# Substitutions in a minibinder against a DUF3892 protein

The target is a DUF3892 domain-containing protein from Sphingobacteriaceae, and the binder is a helical minibinder of 71 residues.

Target sequence: MASYQVFCITKPNANSSHEHITHIGYYDAKTKVIIPVQAAIRRIDANPSEFYVQVGGEKAYVTVVRTKDHAPYIKTIPDGTKRDNLLSLERC

Starting binder: NNMEDKEEIRRLRRQIAIVQTQSETVAGMAEEAEKAGASQEIVDALLEASTYLLPVAADLHDELRKVKARQ

Predicted complex (target, then binder):
């Protein structure tokens, strides 16, 4: 199964939180693909390693957060750092 | 005052629940359409529609956090 590197996200403002992410972008071979976050969530649910953000020599996998208080959203898997590498990506 | 904040929290939770339910309902429609053999164009449009509700829910959650912080 291929894992795709996310290189961009769409959110309303530079300071918008994870819950505001509406789209992610990745390359399938040489083709740029931008999908809505609900499509990304379906694929992550089917395959937890579907999407990642590259952090130096390591992969930070994208995961889905579900709680009672908000709609599902995506973030990178916690690794003890205080920064989420997904939010720092450039805009699509 | 505290009574106004409690009423605002109740209202925000209701609005969030409504928006979340609509987003998940439309995402479920995308899944059902895919299982029924609908074109990828239709499935993608439903996922886009579901996604457009998410910033609304996120803004409501932000407001809820602010009101709860006054407690």
């Amino acid at each position: 199964m291929a894992s795709y590197q996310v290189f961009c996200i769409t959110k309303p403002n530079a300071n918008s939180s994870h819950e505001h992410i509406t789209h992610i972008g990745y390359y399938d071979a040489k083709t740029k693909v931008i999908i809505p976050v609900q499509a990304a969530i379906r694929r992550i649910d089917a395959n937890p390693s579907e999407f990642y953000v590259q952090v130096g020599g390591e992969k930070a996998y994208v995961t889905v957060v579900r709680t009672k208080d908000h709609a599902p959203y995506i973030k990178t898997i916690p690794d003890g750092t205080k920064r989420d590498n997904l939010l720092s990506l450039e805009r699509c | 005052n505290n009574m106004e904040d409690k009423e605002e929290i109740r209202r925000l939770r209701r609005q969030i629940a409504i928006v979340q339910t609509q987003s998940e309902t439309v995402a479920g429609m995308a899944e059902e359409a895919e299982k029924a053999g609908a074109s990828q164009e239709i499935v993608d449009a439903l996922l886009e529609a579901s996604t457009y509700l998410l910033p609304v829910a996120a803004d409501l959650h932000d407001e809820l956090r602010k009101v709860k912080a006054r407690q």

The site on the target combines helical residues (E19, H20, V37, Q38, A39, R42), strand residues (T22, H23, P36) and loops (P12 and K68 through P72). The binder faces it with two helices. All structures and binding effects described here are computer predictions, not laboratory measurements.

Each round makes one or two substitutions in the working design, meaning the best sequence so far, and is compared with it.

## Round 1: I16T

Binder I16, in helix 1, only grazes target D69. With threonine there, predicted affinity increases, and I16T joins the working design.

T16 still just brushes D69, but binder Q20 moves its hydrogen bond from the backbone of target H70 to that of D69, and binder E24 gains one to target Q38. A smaller, polar side chain may let the helix settle better against this acidic loop.

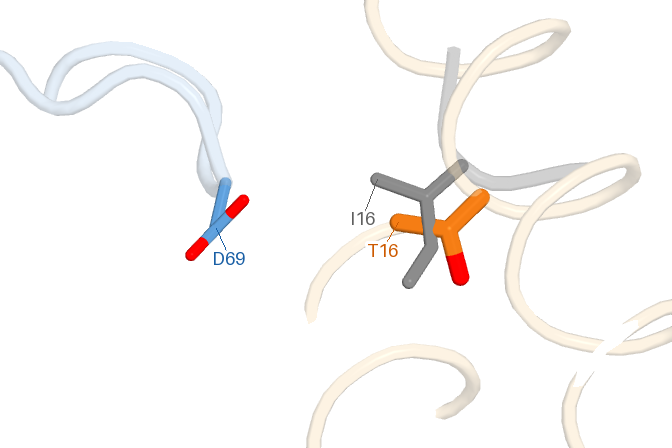
I16T beside target D69, with the old side chain in gray, the new one in orange and target residues in blue. Throughout, dashed lines are the polar contacts of just the one model drawn; a bond that most other predictions lack is treated as absent in the text.

## Round 2: Q20N/A27Y

In helix 1, Q20 hydrogen-bonds to the target's D69 backbone and rests against H70 and A71, while A27 lightly touches target Q38. The pair scores below the working design and is dropped.

N20 keeps the packing but loses the hydrogen bond, plausibly because it is one carbon shorter. Y27 reaches target Q38 and R42, while binder E24 loses Q38 and P72. Either the shorter amide or the bulky ring could be responsible.

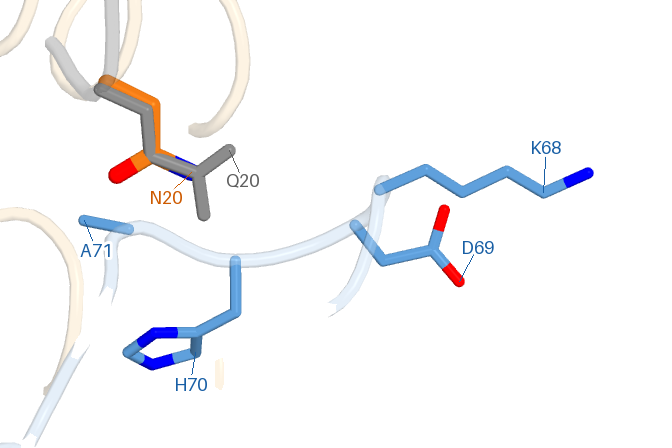
Q20N with target K68, D69, H70 and A71.

## Round 3: P55G

Binder P55, in helix 2, lies against target T22. The glycine variant is expected to be a weaker binder, so proline stays.

G55 makes no lasting contact. Binder S50 and D62 pick up interactions, but Q20 loses its hydrogen bond and E24 loses target Q38 and P72. Glycine probably leaves T22 uncovered and loosens the helix.

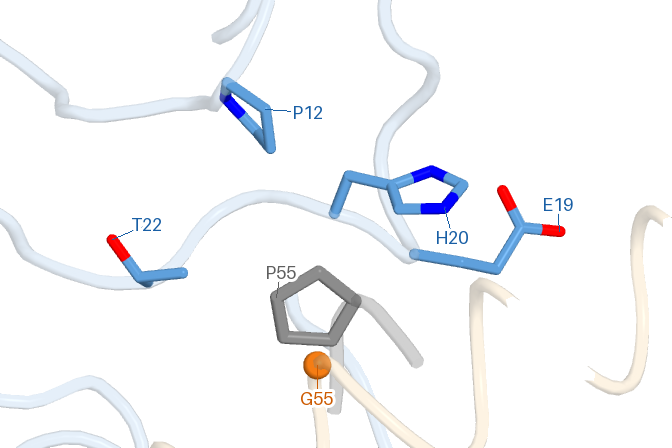
P55G with target P12, E19, H20 and T22.

## Round 4: E24D

Binder E24 hydrogen-bonds to target Q38 and leans on P72. Shortening it to aspartate leaves predicted affinity essentially unchanged, and the working design keeps glutamate.

D24 holds neither contact, which suggests that these two interactions contribute little by themselves.

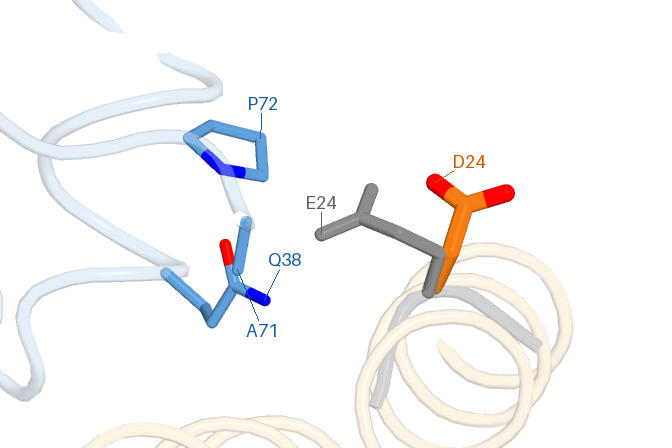
E24D with target Q38, A71 and P72.

## Round 5: E34K/D59N

E34 in helix 1 forms a salt bridge with target R42, and D59 in helix 2 hydrogen-bonds to target H20. The predicted effect of replacing both is negative, and neither substitution is kept.

K34 has no stable partner, N59 only skims H20, and binder L47 loses R42. New hydrogen bonds from binder H61 to target E19 and binder D62 to H20 do not compensate. Lysine may be repelled by R42, and a neutral amide may suit histidine less than an acid does, but the two effects cannot be separated.

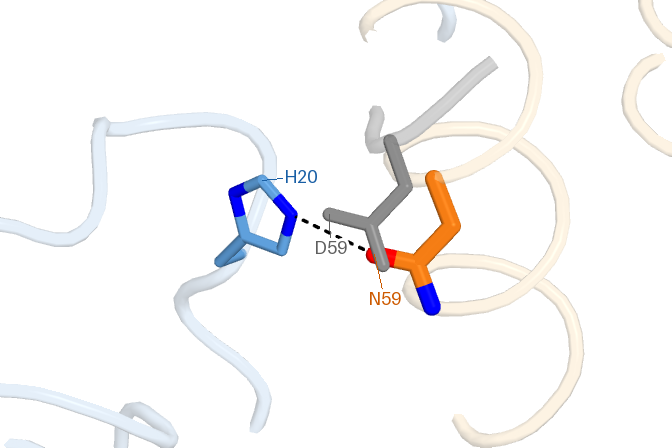
D59N with target H20.

## Round 6: Q40K

Binder Q40, in helix 2, makes no persistent contact with the target. The lysine variant scores about level with the working design and is not adopted.

K40 also stays clear of the target, although binder Y52 now touches target T22. A position away from the interface can plausibly take either long polar side chain.

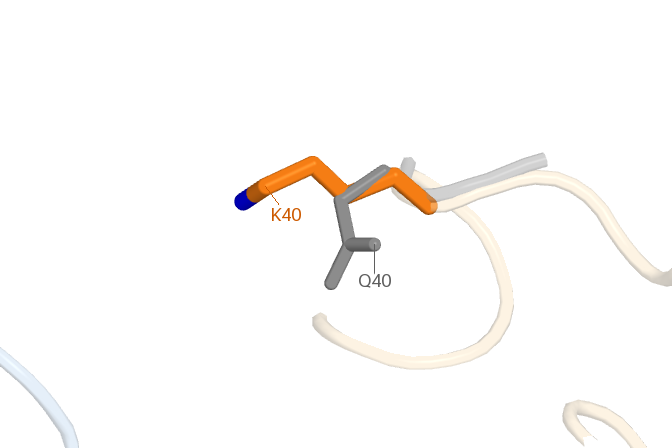
Q40K, with no target residue near enough to draw.

## Round 7: L54Y

Binder L54 sits against target Q38, in the middle of the interface. With tyrosine, predicted affinity decreases sharply, so leucine remains.

The variant cannot be placed reliably on the target, leaving no new contacts to interpret. The likely problem is that a long, rigid ring with a hydroxyl does not fit the space leucine fills.

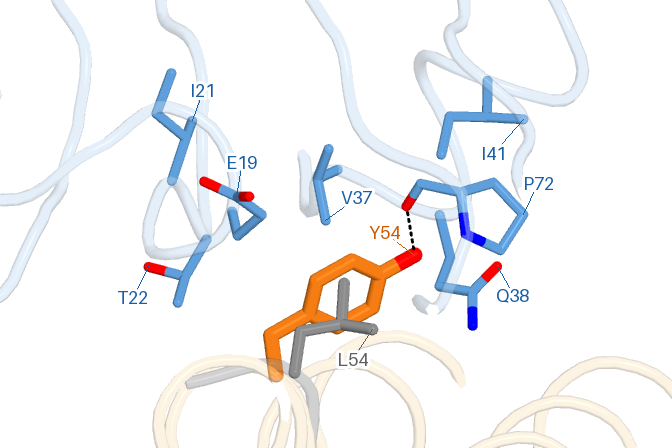
L54Y with target E19, I21, T22, V37, Q38, I41 and P72.

## Round 8: D59Y

This time D59, the hydrogen-bond partner of target H20, changes alone. The variant underperforms badly in silico and is discarded.

Y59 finds no lasting contact. The binder also loses its E24 hydrogen bond and L54 packing at target Q38, along with the A58 contact to target E19. Trading a small acid for a large ring appears to remove an anchor and unseat the wider interface.

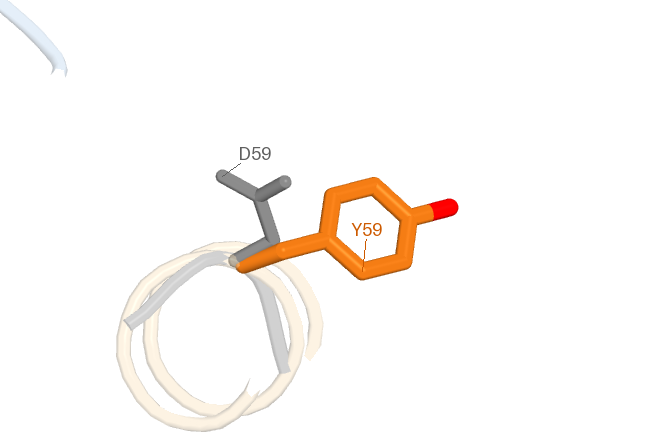
D59Y, with the old binder laid onto the new pose and no target residue close enough to draw.

## Round 9: E24D/L47F

E24 contacts target Q38 and P72, while L47 in helix 2 covers target Q38, A39 and R42. Together these substitutions have a roughly neutral predicted effect, and the working design stays as it is.

D24 again loses its contacts, and F47 covers the same three residues as leucine. Since E24D alone is also neutral, this patch seems to have room for an aromatic ring.

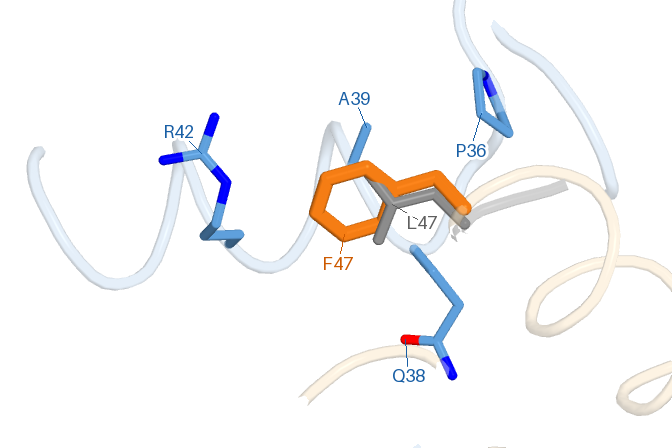
L47F with target P36, Q38, A39 and R42.

## Round 10: P55F/A58Y

In helix 2, P55 touches target T22, and A58 touches target E19 and H20. The double aromatic variant is expected to bind about as well as the working design and is not carried forward.

F55 keeps T22 and adds target P12. Y58 extends to target H70, A71 and Y73, and hydrogen-bonds to H20 through its own backbone and to the backbone of P72. Binder S50 and D62 gain contacts too. However, binder Q20 loses D69 and H70, and E24 loses Q38, so gains on helix 2 may be offset on helix 1.

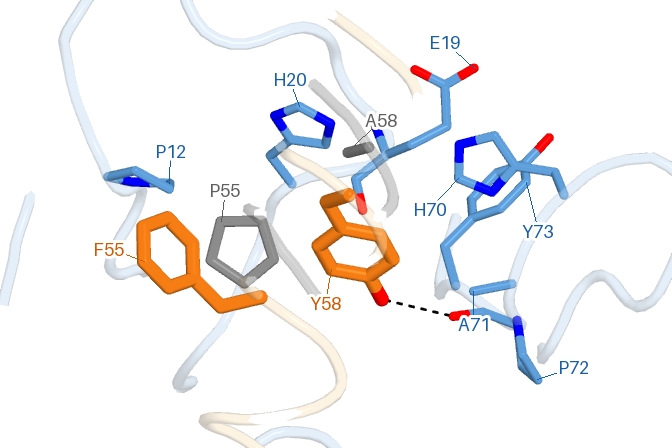
A58Y and P55F with target P12, E19, H20, H70, A71, P72 and Y73.

## Round 11: E34L/E48R

Binder E34 pairs with target R42, while E48 in helix 2 hydrogen-bonds to target H23 and lies against P36. The variant scores far below the working design and is set aside.

No trustworthy binding geometry emerges. Both acids are gone and arginine brings a positive charge toward H23, so either substitution could plausibly disturb the interface.

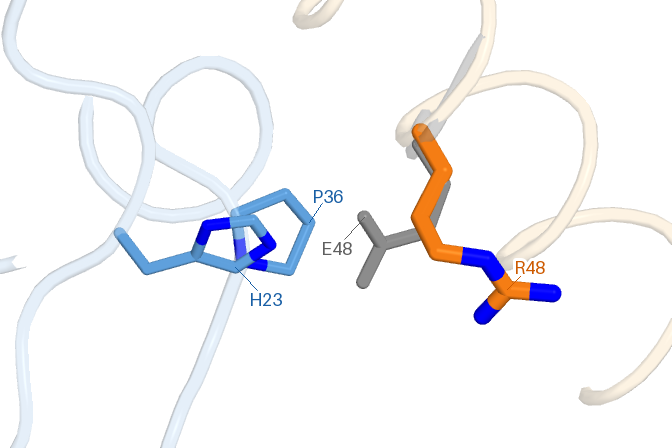
E48R near target H23 and P36, with the variant laid onto the earlier design's pose.

## Round 12: E48K

Here only E48 changes, at its contact with target H23 and P36. The predicted effect is strongly negative, and glutamate is retained.

Again the binder's placement is uncertain, this time from one substitution. Glutamate can accept a hydrogen bond from histidine, whereas charged lysine only donates, so H23 probably loses an important partner.

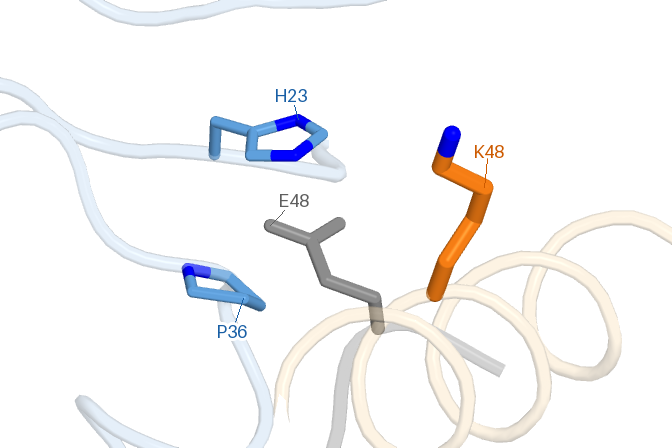
E48K with target H23 and P36.

## Round 13: E48N/L54Y

These substitutions replace the binder's E48, at target H23 and P36, and L54, at target Q38. Predicted affinity decreases steeply, and the pair is rejected.

The model finds no convincing complex. L54Y does that alone, so this round says little about whether asparagine could serve at position 48.

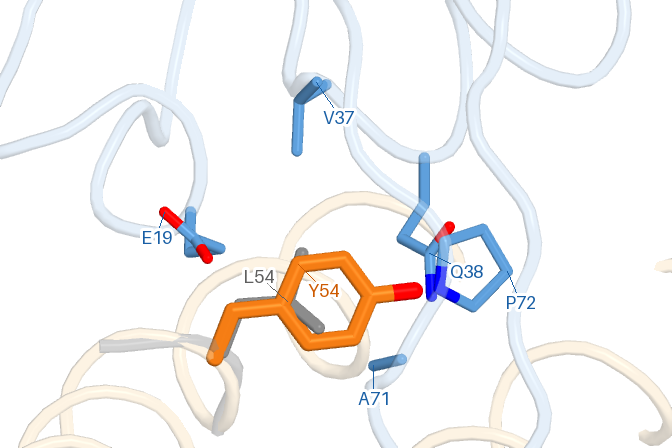
L54Y near target E19, V37, Q38, A71 and P72, with the variant laid onto the earlier design's pose.

## Round 14: E24H

Binder E24, which contacts target Q38 and P72, now becomes histidine. This variant is expected to be a much weaker binder and is not kept.

H24 makes no consistent contact. The contacts do not explain the result, because aspartate loses the same ones at no predicted cost. The negative charge may matter, or the ring may fit poorly.

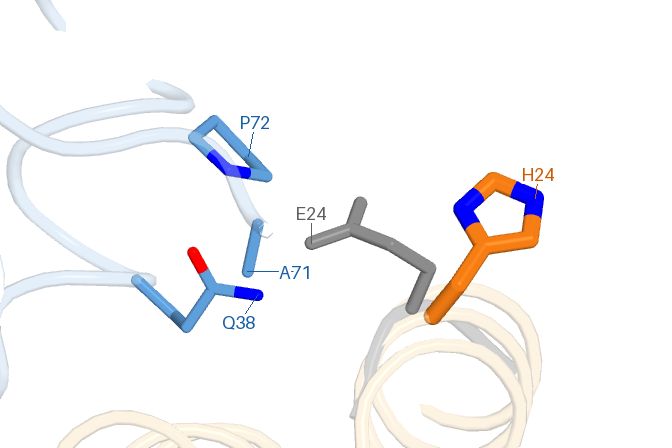
E24H with target Q38, A71 and P72.

## Round 15: E24D/S50D

Binder E24 and S50 both hydrogen-bond to target Q38, from different helices, and E24 also touches P72. With aspartate at both, the design greatly underperforms in silico, so neither is adopted.

The docking is too uncertain to read contacts from. E24D is tolerated alone, which points to S50D or the combination. A carboxylate in place of the small hydroxyl may be hard to bury beside Q38.

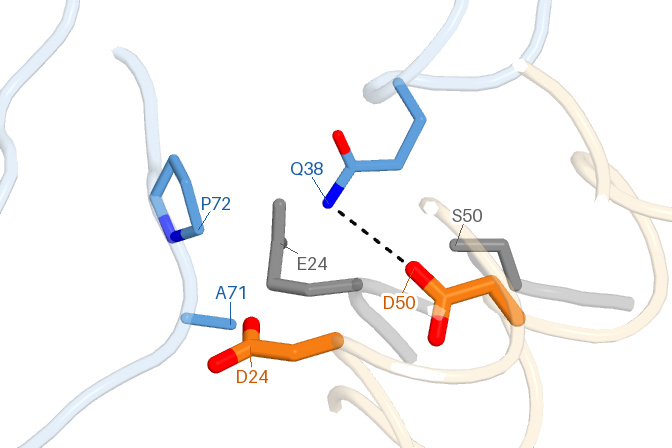
E24D and S50D with target Q38, A71 and P72.

## Round 16: L47R/E48D

Binder L47 covers target Q38, A39 and R42, and its neighbor E48 engages target H23 and P36. The variant scores well below the working design, a large drop, and is abandoned.

There is no dependable model of this complex. Arginine would put a positive charge beside R42, and aspartate may be too short to reach H23, but neither is tested alone.

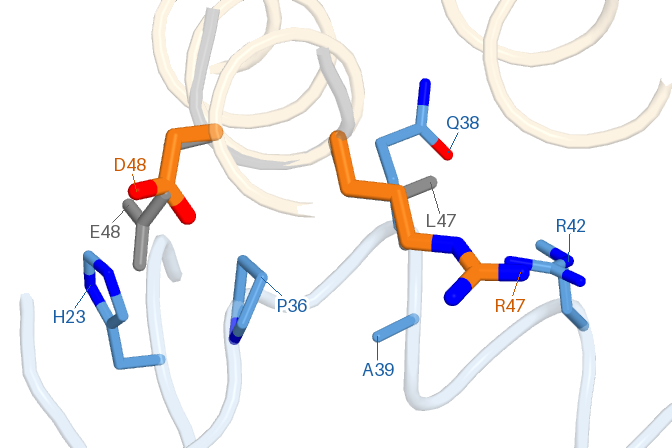
L47R and E48D near target H23, P36, Q38, A39 and R42, with the variant laid onto the earlier design's pose.

## Round 17: L47F/V56I

In helix 2, L47 rests on target Q38, A39 and R42, while V56 has no regular target contact. The pair outperforms the working design in silico, and both substitutions are kept.

F47 adds target P36 to leucine's contacts, and I56 remains off the interface. Binder A27 now lies against target Q38 and binder E48 against H23, while binder T51 loses target V37. The ring may fill its patch better, and isoleucine may improve the binder's own packing. L47F is neutral alongside E24D and V56I is never tried alone, so the credit belongs to the pair.

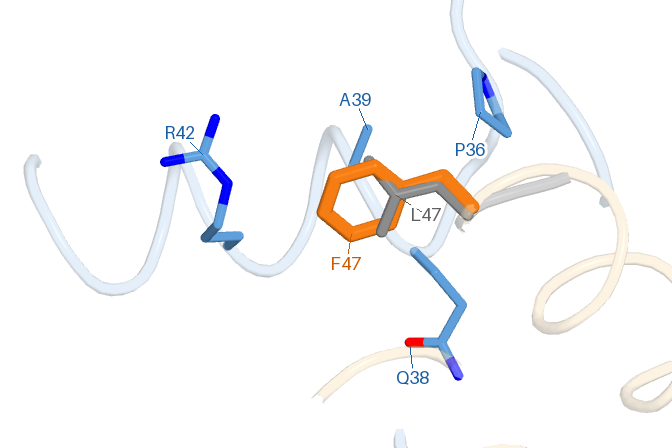
L47F with target P36, Q38, A39 and R42.

## The final design: I16T/L47F/V56I

The best design overall carries these three substitutions. It is expected to be a much stronger binder than the starting sequence, and its interface is predicted with confidence.

Final binder: NNMEDKEEIRRLRRQTAIVQTQSETVAGMAEEAEKAGASQEIVDALFEASTYLLPIAADLHDELRKVKARQ

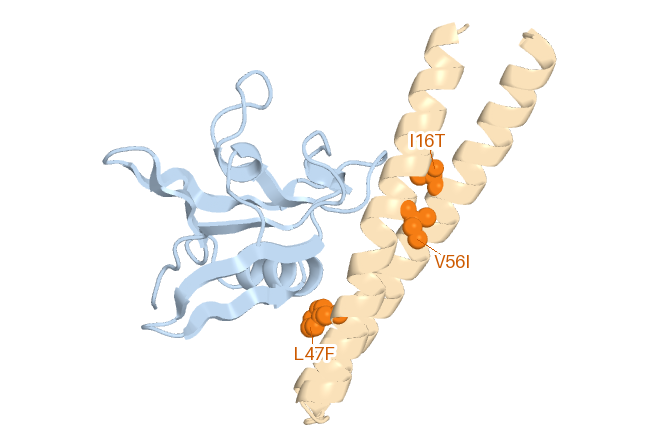
The whole final complex, with the target in pale blue, the binder in pale orange and side chains that differ from the start as orange spheres.

## What this target wants from a binder

The predictions favor a binder built around target Q38. Binder S23, E24 and S50 hydrogen-bond to it, T51 bonds to its backbone, and A27, F47 and L54 enclose it. Leucine at 54, a small neutral hydroxyl at 50, and leucine or phenylalanine at 47 suit this region. Position 24 accepts either acid.

They also favor acids facing two target histidines: binder E48 at H23 and D59 at H20. Binder position 55 does best with a side chain covering target T22. At the target's D69 loop, the preferred arrangement has threonine at binder position 16 and glutamine at 20.

On their own, L54Y, E48K, D59Y and E24H bring large predicted losses, and P55G a more moderate one. Aspartate at 50 and positive charges facing target R42 also look risky, though they appear only in pairs. Extra contacts from large rings do not guarantee higher predicted affinity, especially when existing interactions are lost along the way.